The target is a bacterial cyclic nucleotide-binding domain-containing protein.

Target sequence: MGADTFFAYVVGFPSEERAIMGFQNPRRSLAMPHEDTMFIKSHVDVLSFMDPEQLRKITPDIEHSTYQKGSPVIFKGEITEGFYIVKKGSAEAIRKAGETATLKTGDFFGEISLIEEIGSVETVKALEDGTEILVIPHESFETLTNAFPLILKGLKDAIAKRKAEKK

Starting binder: SRERNERIERILQEAIAVLNRHPNPTSDEVKRVVERQIRMLRRHPGGVEAFREFVESFIDYLKRDHPDNEDVRAVVALLEQILALL

The predicted pose of the binder on its target:
């Protein structure tokens, strides 16, 4: 039984489980503040106005998760744990009555649940293997929007625009 | 109500206990979703209003993707008990 992998509460795992745990230890391999800062500036419009130094205050908190094709990221009705961003790959948002939208690099989701304190309006599933999702944890997101109310305004505008648009 | 949320949380904790009996990648994934719900209901007690939709969506996923997993079937039965409270 390996003695590494879980930081605070877990003893190690057998070699087979160690490989799985090592591959899926999201908090360590994903805390790349410079890379995440550059990505957000380049791809995430509602956050791109922030100075890189301001973004680096939250990028250590960002969680990275990788999904297989078809794997659910969040379920409709779910109160989400944070603000989700597609970093790599693609995902599909599935709403009521089969309405769908494709989420690509830089697109975000889960914001309605955080802002309006309701369940997610959509199920989000990865569309391809290796889809990578960033999550800004709820507490970090609240700190960010409290410090920069313009972010909240931009998110509300984006929500309204998405509801008005058709494919 | 507070009392309904407490009953829901107790059922979710029982689901975690079921999933801990045979640890594997499937049970770990399902357990992560359940644990997330416990945390979020504690943080946002009013979120229960959307919870029916989540429970229905989660049951559908579990039945589709893991129909033959005995522990998952037990979790589905527990989730159906939650629907009866909603």
């Amino acid at each position: 039984m390996g003695a590494d992998t879980f930081f605070a509460y877990v003893v190690g795992f057998p070699s087979e489980e160690r490989a799985i745990m090592g591959f899926q230890n999201p908090r360590r391999s994903l805390a790349m503040p410079h890379e995440d800062t550059m990505f957000i500036k380049s791809h995430v419009d509602v956050l791109s106005f922030m100075d890189p130094e301001q973004l680096r205050k939250i990028t250590p908190d960002i969680e990275h998760s990788t999904y297989q094709k078809g794997s659910p990221v969040i379920f409709k009705g779910e109160i989400t744990e944070g603000f989700y961003i597609v970093k790599k790959g693609s995902a599909e948002a599935i709403r009521k009555a089969g309405e769908t939208a494709t989420l690509k690099t830089g697109d975000f989701f889960g914001e309605i649940s955080l802002i309006e304190e309701i369940g997610s309006v959509e199920t989000v599933k990865a569309l391809e293997d290796g889809t990578e999702i960033l999550v800004i944890p709820h507490e970090s997101f609240e700190t960010l929007t409290n410090a920069f109310p313009l972010i909240l305004k931009g998110l509300k505008d984006a929500i309204a625009k998405r509801k008005a648009e058709k494919k | 109500s507070r009392e309904r949320n407490e009953r829901i949380e107790r059922i979710l904790q029982e689901a975690i206990a079921v999933l801990n009996r045979h640890p594997n990648p499937t049970s770990d994934e399902v357990k992560r979703v359940v644990e997330r719900q416990i945390r979020m209901l504690r943080r946002h007690p009013g979120g229960v209003e959307a919870f029916r939709e989540f429970v229905e969506s989660f049951i559908d996923y579990l039945k589709r993707d893991h129909p033959d997993n005995e522990d998952v079937r037990a979790v589905v039965a527990l989730l159906e008990q939650i629907l009866a409270l909603l």

All structures and binding outcomes described here were computed, not measured.

The S57F/Y61I variant was compared with the baseline, the best design so far and at this point the starting binder. Its predicted binding was far worse. On the binder's third helix, S57 had rested against the target's F75, and Y61 against P72 and F75. The variant could not be placed reliably on the target. Crowding at 57 or loss of the ring at 61 could have been responsible.

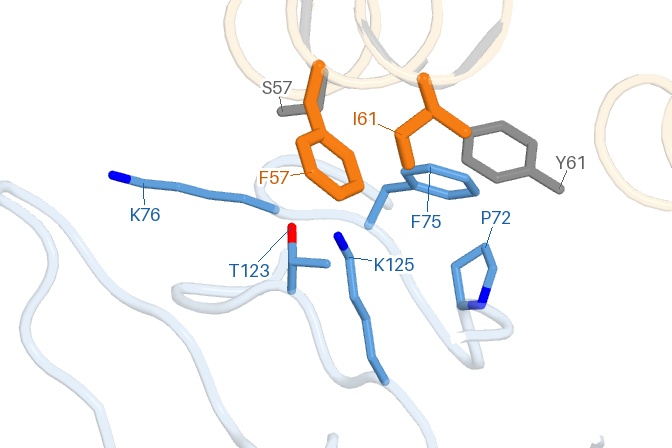
S57F/Y61I overlaid on the earlier pose near the target's P72, F75 and K76, with old side chains gray, new ones orange and target residues blue. Each close-up shows one of several predicted models, with close polar atoms joined by dashes; the description keeps to bonds found in a majority of the models.

The model suggested that R36H/Y61W lowered affinity. R36, on the binder's second helix, had formed a salt bridge with the target's E78 and leaned on E81. In a shifted pose, histidine hydrogen-bonded to both glutamates, while W61 kept the tyrosine's partners. Histidine is shorter than arginine and mostly uncharged, so the lost salt bridge was a plausible cause.

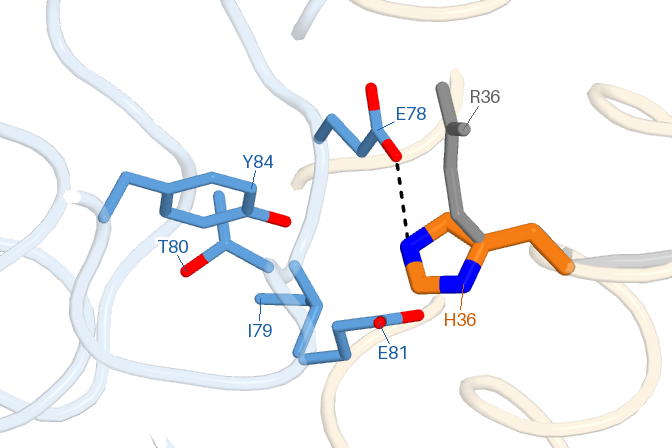
R36H, from R36H/Y61W, beside the target's E78 and E81.

According to the prediction, Y61W alone bound about as well as the baseline. The pose moved, but tryptophan covered the target's P72 and F75 as tyrosine had. Either aromatic ring seemed to suit this nonpolar patch, which pointed to R36H as the source of the previous loss.

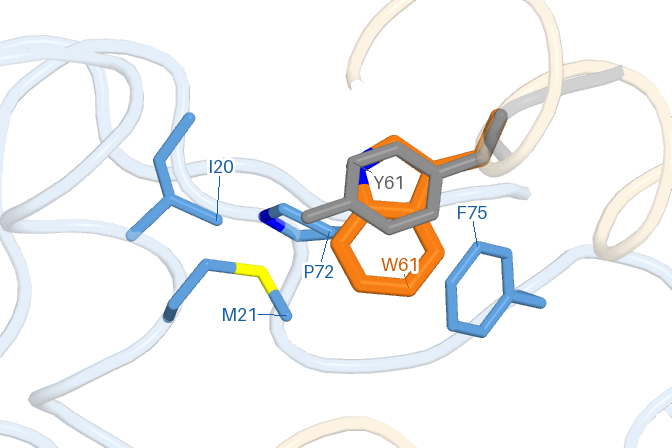
Y61W near the target's P72 and F75.

With R36M introduced, computed affinity fell sharply. The model found no convincing way to seat the binder. Methionine is long and flexible like arginine but cannot form a salt bridge with the target's E78, so length alone was apparently not enough.

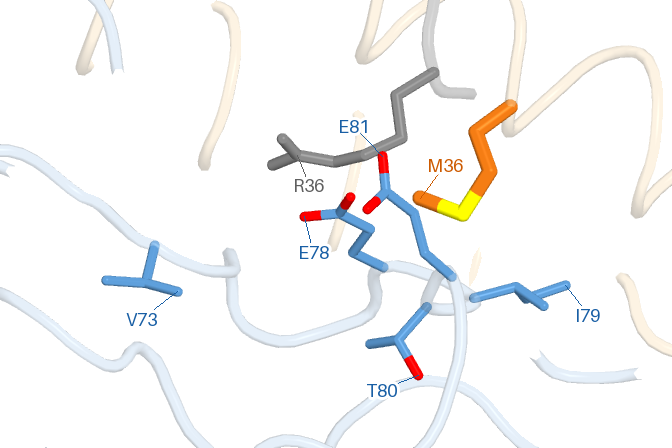
R36M near the target's E78 and E81.

In the R39I variant, predicted binding was about as strong as in the baseline. R39, on the binder's second helix, had paired with the target's E81, whereas isoleucine only grazed the target's M21 in an altered pose. This salt bridge looked more dispensable than the one at 36.

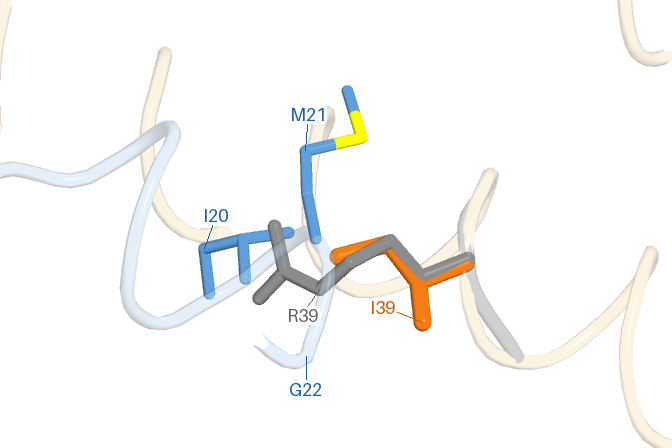
R39I near the target's I20, M21 and G22.

The S57Y/Y61I variant was scored against the baseline, and its modelled binding was far worse. No dependable complex emerged to replace the original packing on the target's P72 and F75. Like S57F/Y61I, it put a bulky ring at 57 and removed one at 61, so the two effects remained entangled.

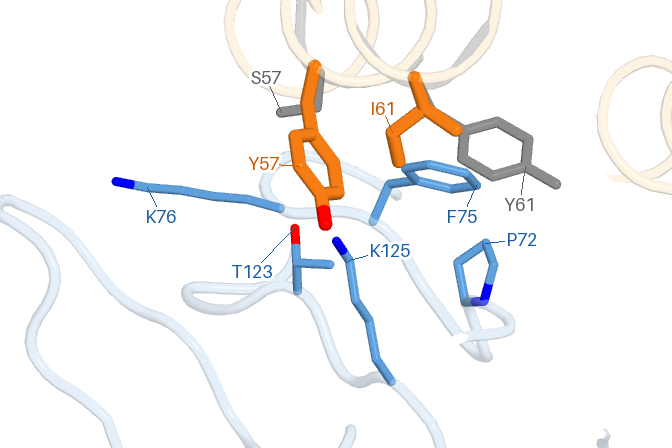
S57Y/Y61I overlaid on the earlier pose near the target's P72, F75 and K76.

The model suggested that M40L/R43K left affinity roughly where it was. On the binder's second helix, leucine took over methionine's packing against the target's I79 and E81, as might be expected of a similarly sized nonpolar residue. R43 had touched the target's H138 and formed salt bridges with E139 and E142, but lysine found no lasting partner. Those contacts seemed to contribute little.

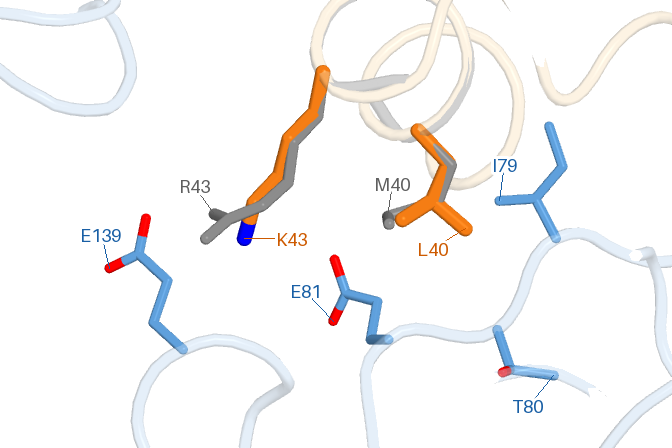
M40L/R43K near the target's I79, E81 and E139.

According to the prediction, R36S/M40F bound far more weakly than the baseline. The binder's position on the target became uncertain. Serine lacked the reach and charge to pair with the target's E78, and phenylalanine added bulk where methionine had met I79. Since losing R36 alone had been so costly, this said little about F40.

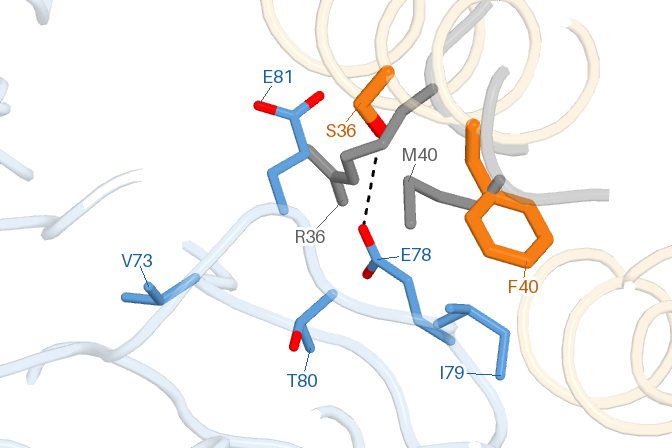
R36S/M40F near the target's E78, I79 and E81.

With R36N introduced, predicted affinity fell. The short, neutral asparagine gave up the salt bridge to the target's E78 and only brushed I79 and E81. As the pose shifted, the binder's R39 and R43 lost their salt bridges to E81 and E139, and its S57 left F75. R36 may therefore have helped hold the wider interface in register.

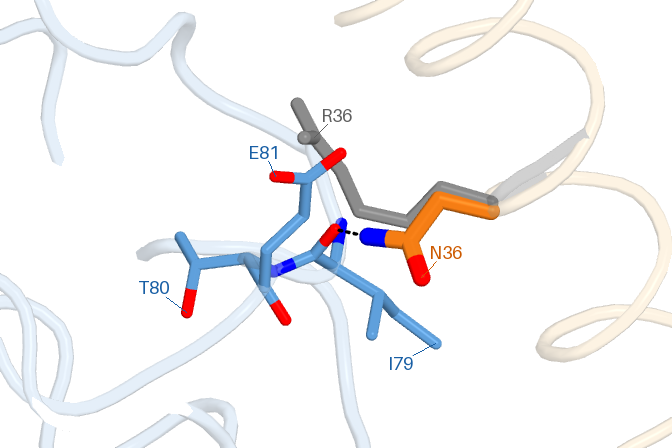
R36N beside the target's I79, T80 and E81.

In the R36E/A50Y variant, modelled binding was much weaker than in the baseline. There was no trustworthy pose to inspect. Glutamate at 36 would face the target's E78 and E81 with a like charge, and tyrosine might not fit where the small A50, on the binder's third helix, had lain against the target's G77. Either could have hurt.

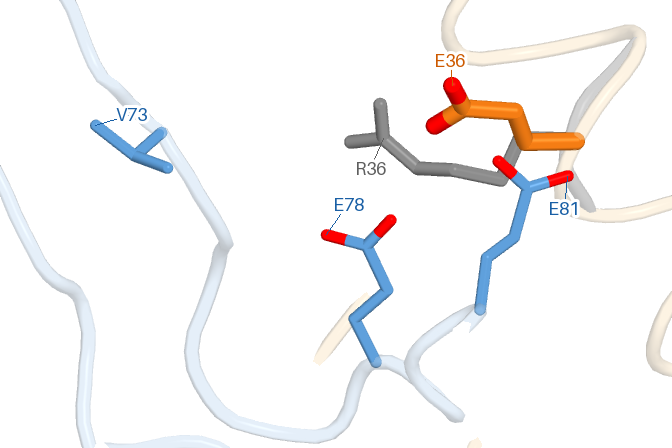
R36E, from R36E/A50Y, overlaid on the earlier pose near the target's V73, E78 and E81.

The R32G/S57N variant was scored next, and its predicted binding was far better. Position 32, on the binder's second helix, had no stable contact with the target before or after. At 57, where serine had simply rested on the target's F75, asparagine hydrogen-bonded to the backbone of K76. Loops often leave backbone groups free for an amide to engage, making this an appealing explanation, though neither change was tested alone. The pose shifted, and the binder's R43 lost its salt bridge to E139. This variant became the baseline.

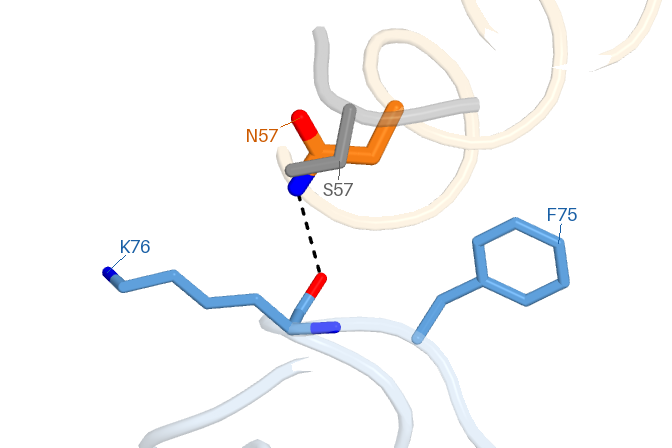
S57N, from R32G/S57N, beside the target's F75 and K76.

The model suggested that Y61W left the new baseline's affinity essentially unchanged. Tryptophan again lay on the target's P72 and F75 in a shifted pose, and its larger ring brought no evident benefit.

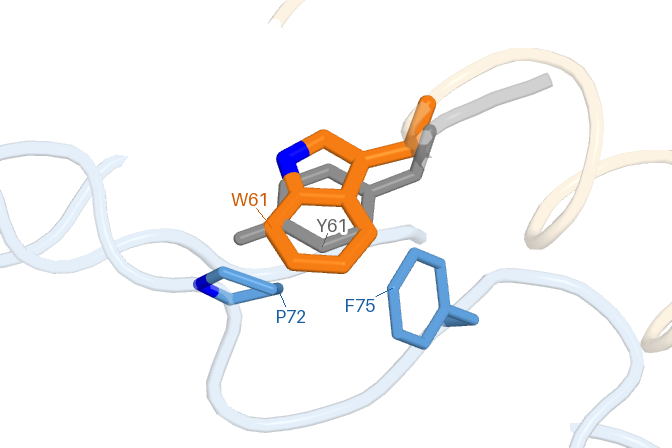
Y61W against the target's P72 and F75.

According to the prediction, R36N bound far worse than this baseline. Here the binder's R36 had hydrogen-bonded to the backbone of the target's V73, as well as pairing with E78 and resting on E81. The pose moved, and asparagine made only glancing contact with the glutamates. Arginine's additional role may explain why this change cost more than it had before.

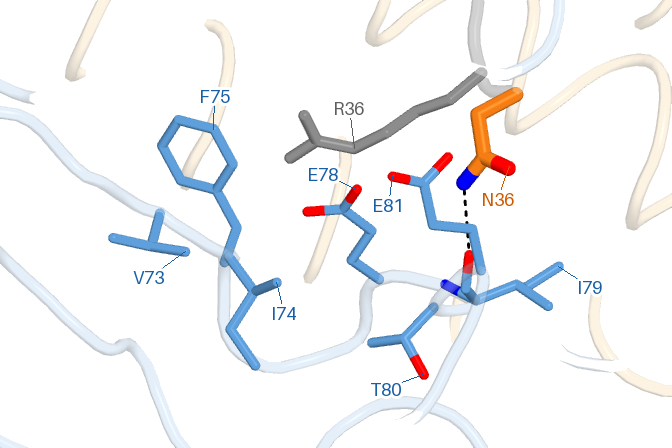
R36N near the target's V73, E78 and E81.

With E29D/F58Y introduced, computed affinity dropped steeply. On the binder's second helix, E29 had just skimmed the target's P72, and in a shifted pose aspartate formed a salt bridge with the target's R27. On the third helix, tyrosine kept phenylalanine's contact with the target's F75. These contacts did not explain the loss. Burying the new hydroxyl might have been costly, but F58Y was not tested separately.

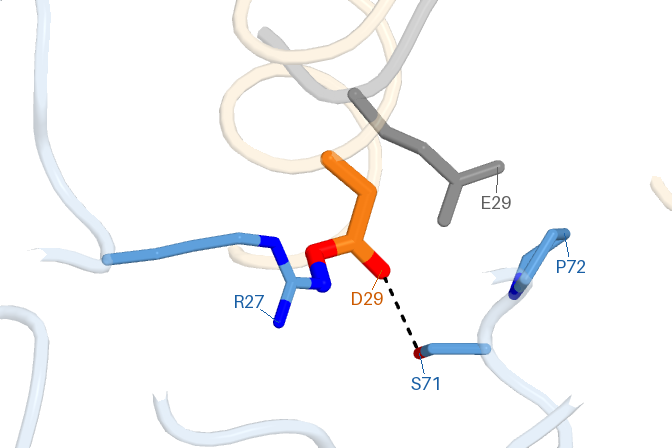
E29D, from E29D/F58Y, near the target's R27, S71 and P72.

In the V33I variant, predicted binding was stronger than in the baseline. Both valine and isoleucine, on the binder's second helix, pressed against the target's F75, and the extra carbon probably filled the space beside the ring more snugly. The pose adjusted, bringing the binder's D28 against the target's P26 and its A50 against I79. V33I joined the baseline.

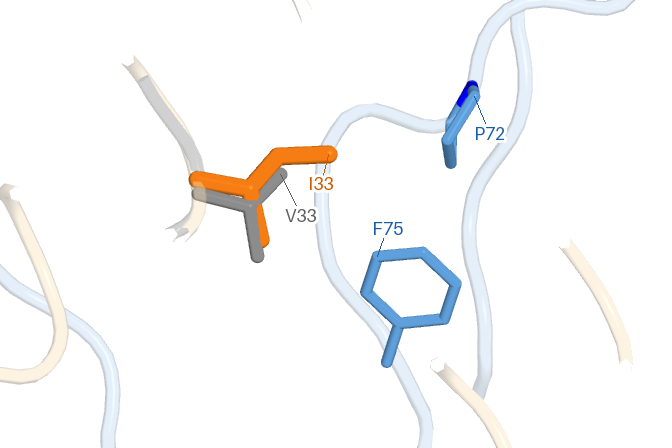
V33I beside the target's P72 and F75.

The N20D variant was compared with that baseline, and its modelled binding was roughly equivalent. Neither residue at this position on the binder's first helix engaged the target consistently. The pose shifted and the binder's D28 left the target's P26, at no apparent cost.

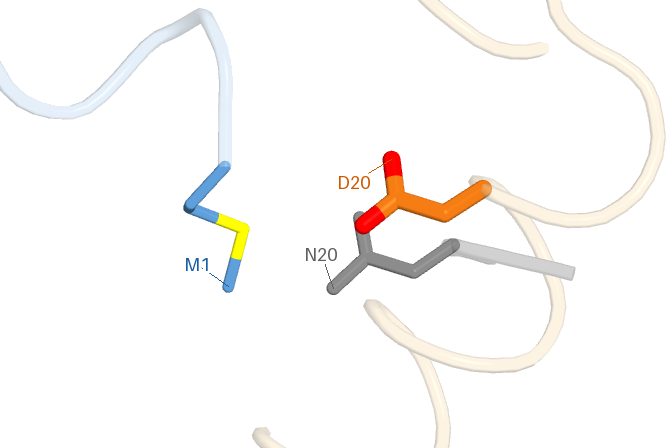
N20D with the target's M1.

The model suggested that Y61W, now on top of V33I, left affinity about where it was. Tryptophan kept the packing on the target's P72 and F75, while a shift in pose again separated the binder's D28 from P26. Tyrosine stayed in the baseline.

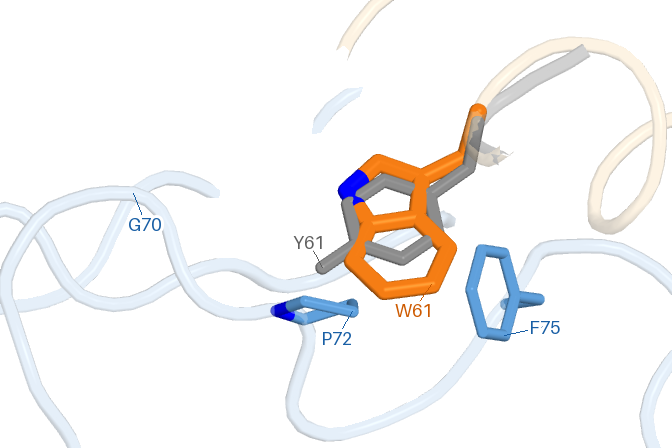
Y61W near the target's G70, P72 and F75.

According to the prediction, Q37A bound better than the baseline. Q37, on the binder's second helix, had touched and hydrogen-bonded to the target's E78, while alanine made no lasting contact. The binder resettled, with its M40 against E78, its R39 against E81 and its R43 in a salt bridge with E81. Its R39 also moved away from the like-charged R28 of the target, although the D28 contact with P26 and the R36 contact with E81 were lost. The smaller side chain may have let its neighbors fit better, outweighing the hydrogen bond. Q37A was kept.

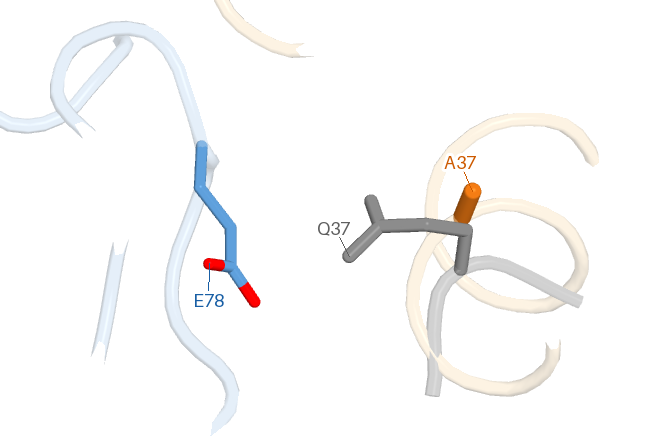
Q37A beside the target's E78.

That made R32G/V33I/Q37A/S57N the best design overall. It was predicted to bind far better than the starting binder, with a confidently modelled interface.

Final binder: SRERNERIERILQEAIAVLNRHPNPTSDEVKGIVERAIRMLRRHPGGVEAFREFVENFIDYLKRDHPDNEDVRAVVALLEQILALL

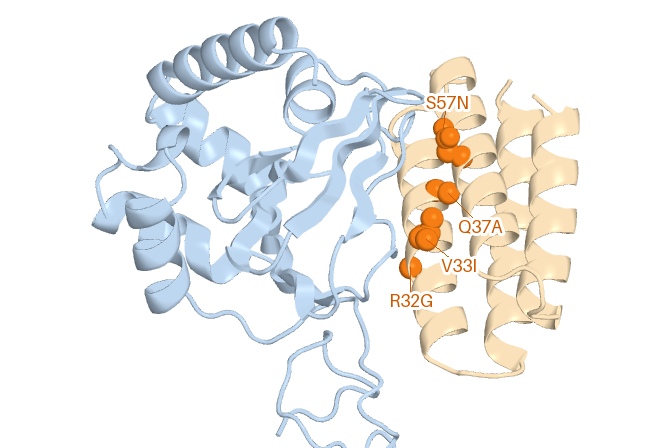
The whole final complex, with the target pale blue, the binder pale orange and side chains that differ from the start as orange spheres.

The predictions favored a binder whose second and third helices gripped the target's loop from P72 to E81. The target's F75 was the nonpolar center, surrounded by the binder's I33, F54, F58 and Y61. Isoleucine did better than valine at 33, and tyrosine and tryptophan served about equally at 61. Asparagine at 57, which arrived together with G32, both touched F75 and bonded to the backbone of the target's K76, whose side chain paired with the binder's E53.

The clearest preference was for arginine at binder position 36, long and charged enough to reach both the target's E78 and the backbone of V73. Beside it, the predictions favored a small alanine at 37 and accepted methionine or leucine at 40, against the target's I79. The binder's R39 and R43 ended up paired with the target's E81, though both had been replaceable in the starting design.

Above all, the predictions argued against replacing the binder's R36. They also disfavored a large ring at 57 combined with isoleucine at 61, and the E29D/F58Y pair, without revealing which member of either pair was at fault.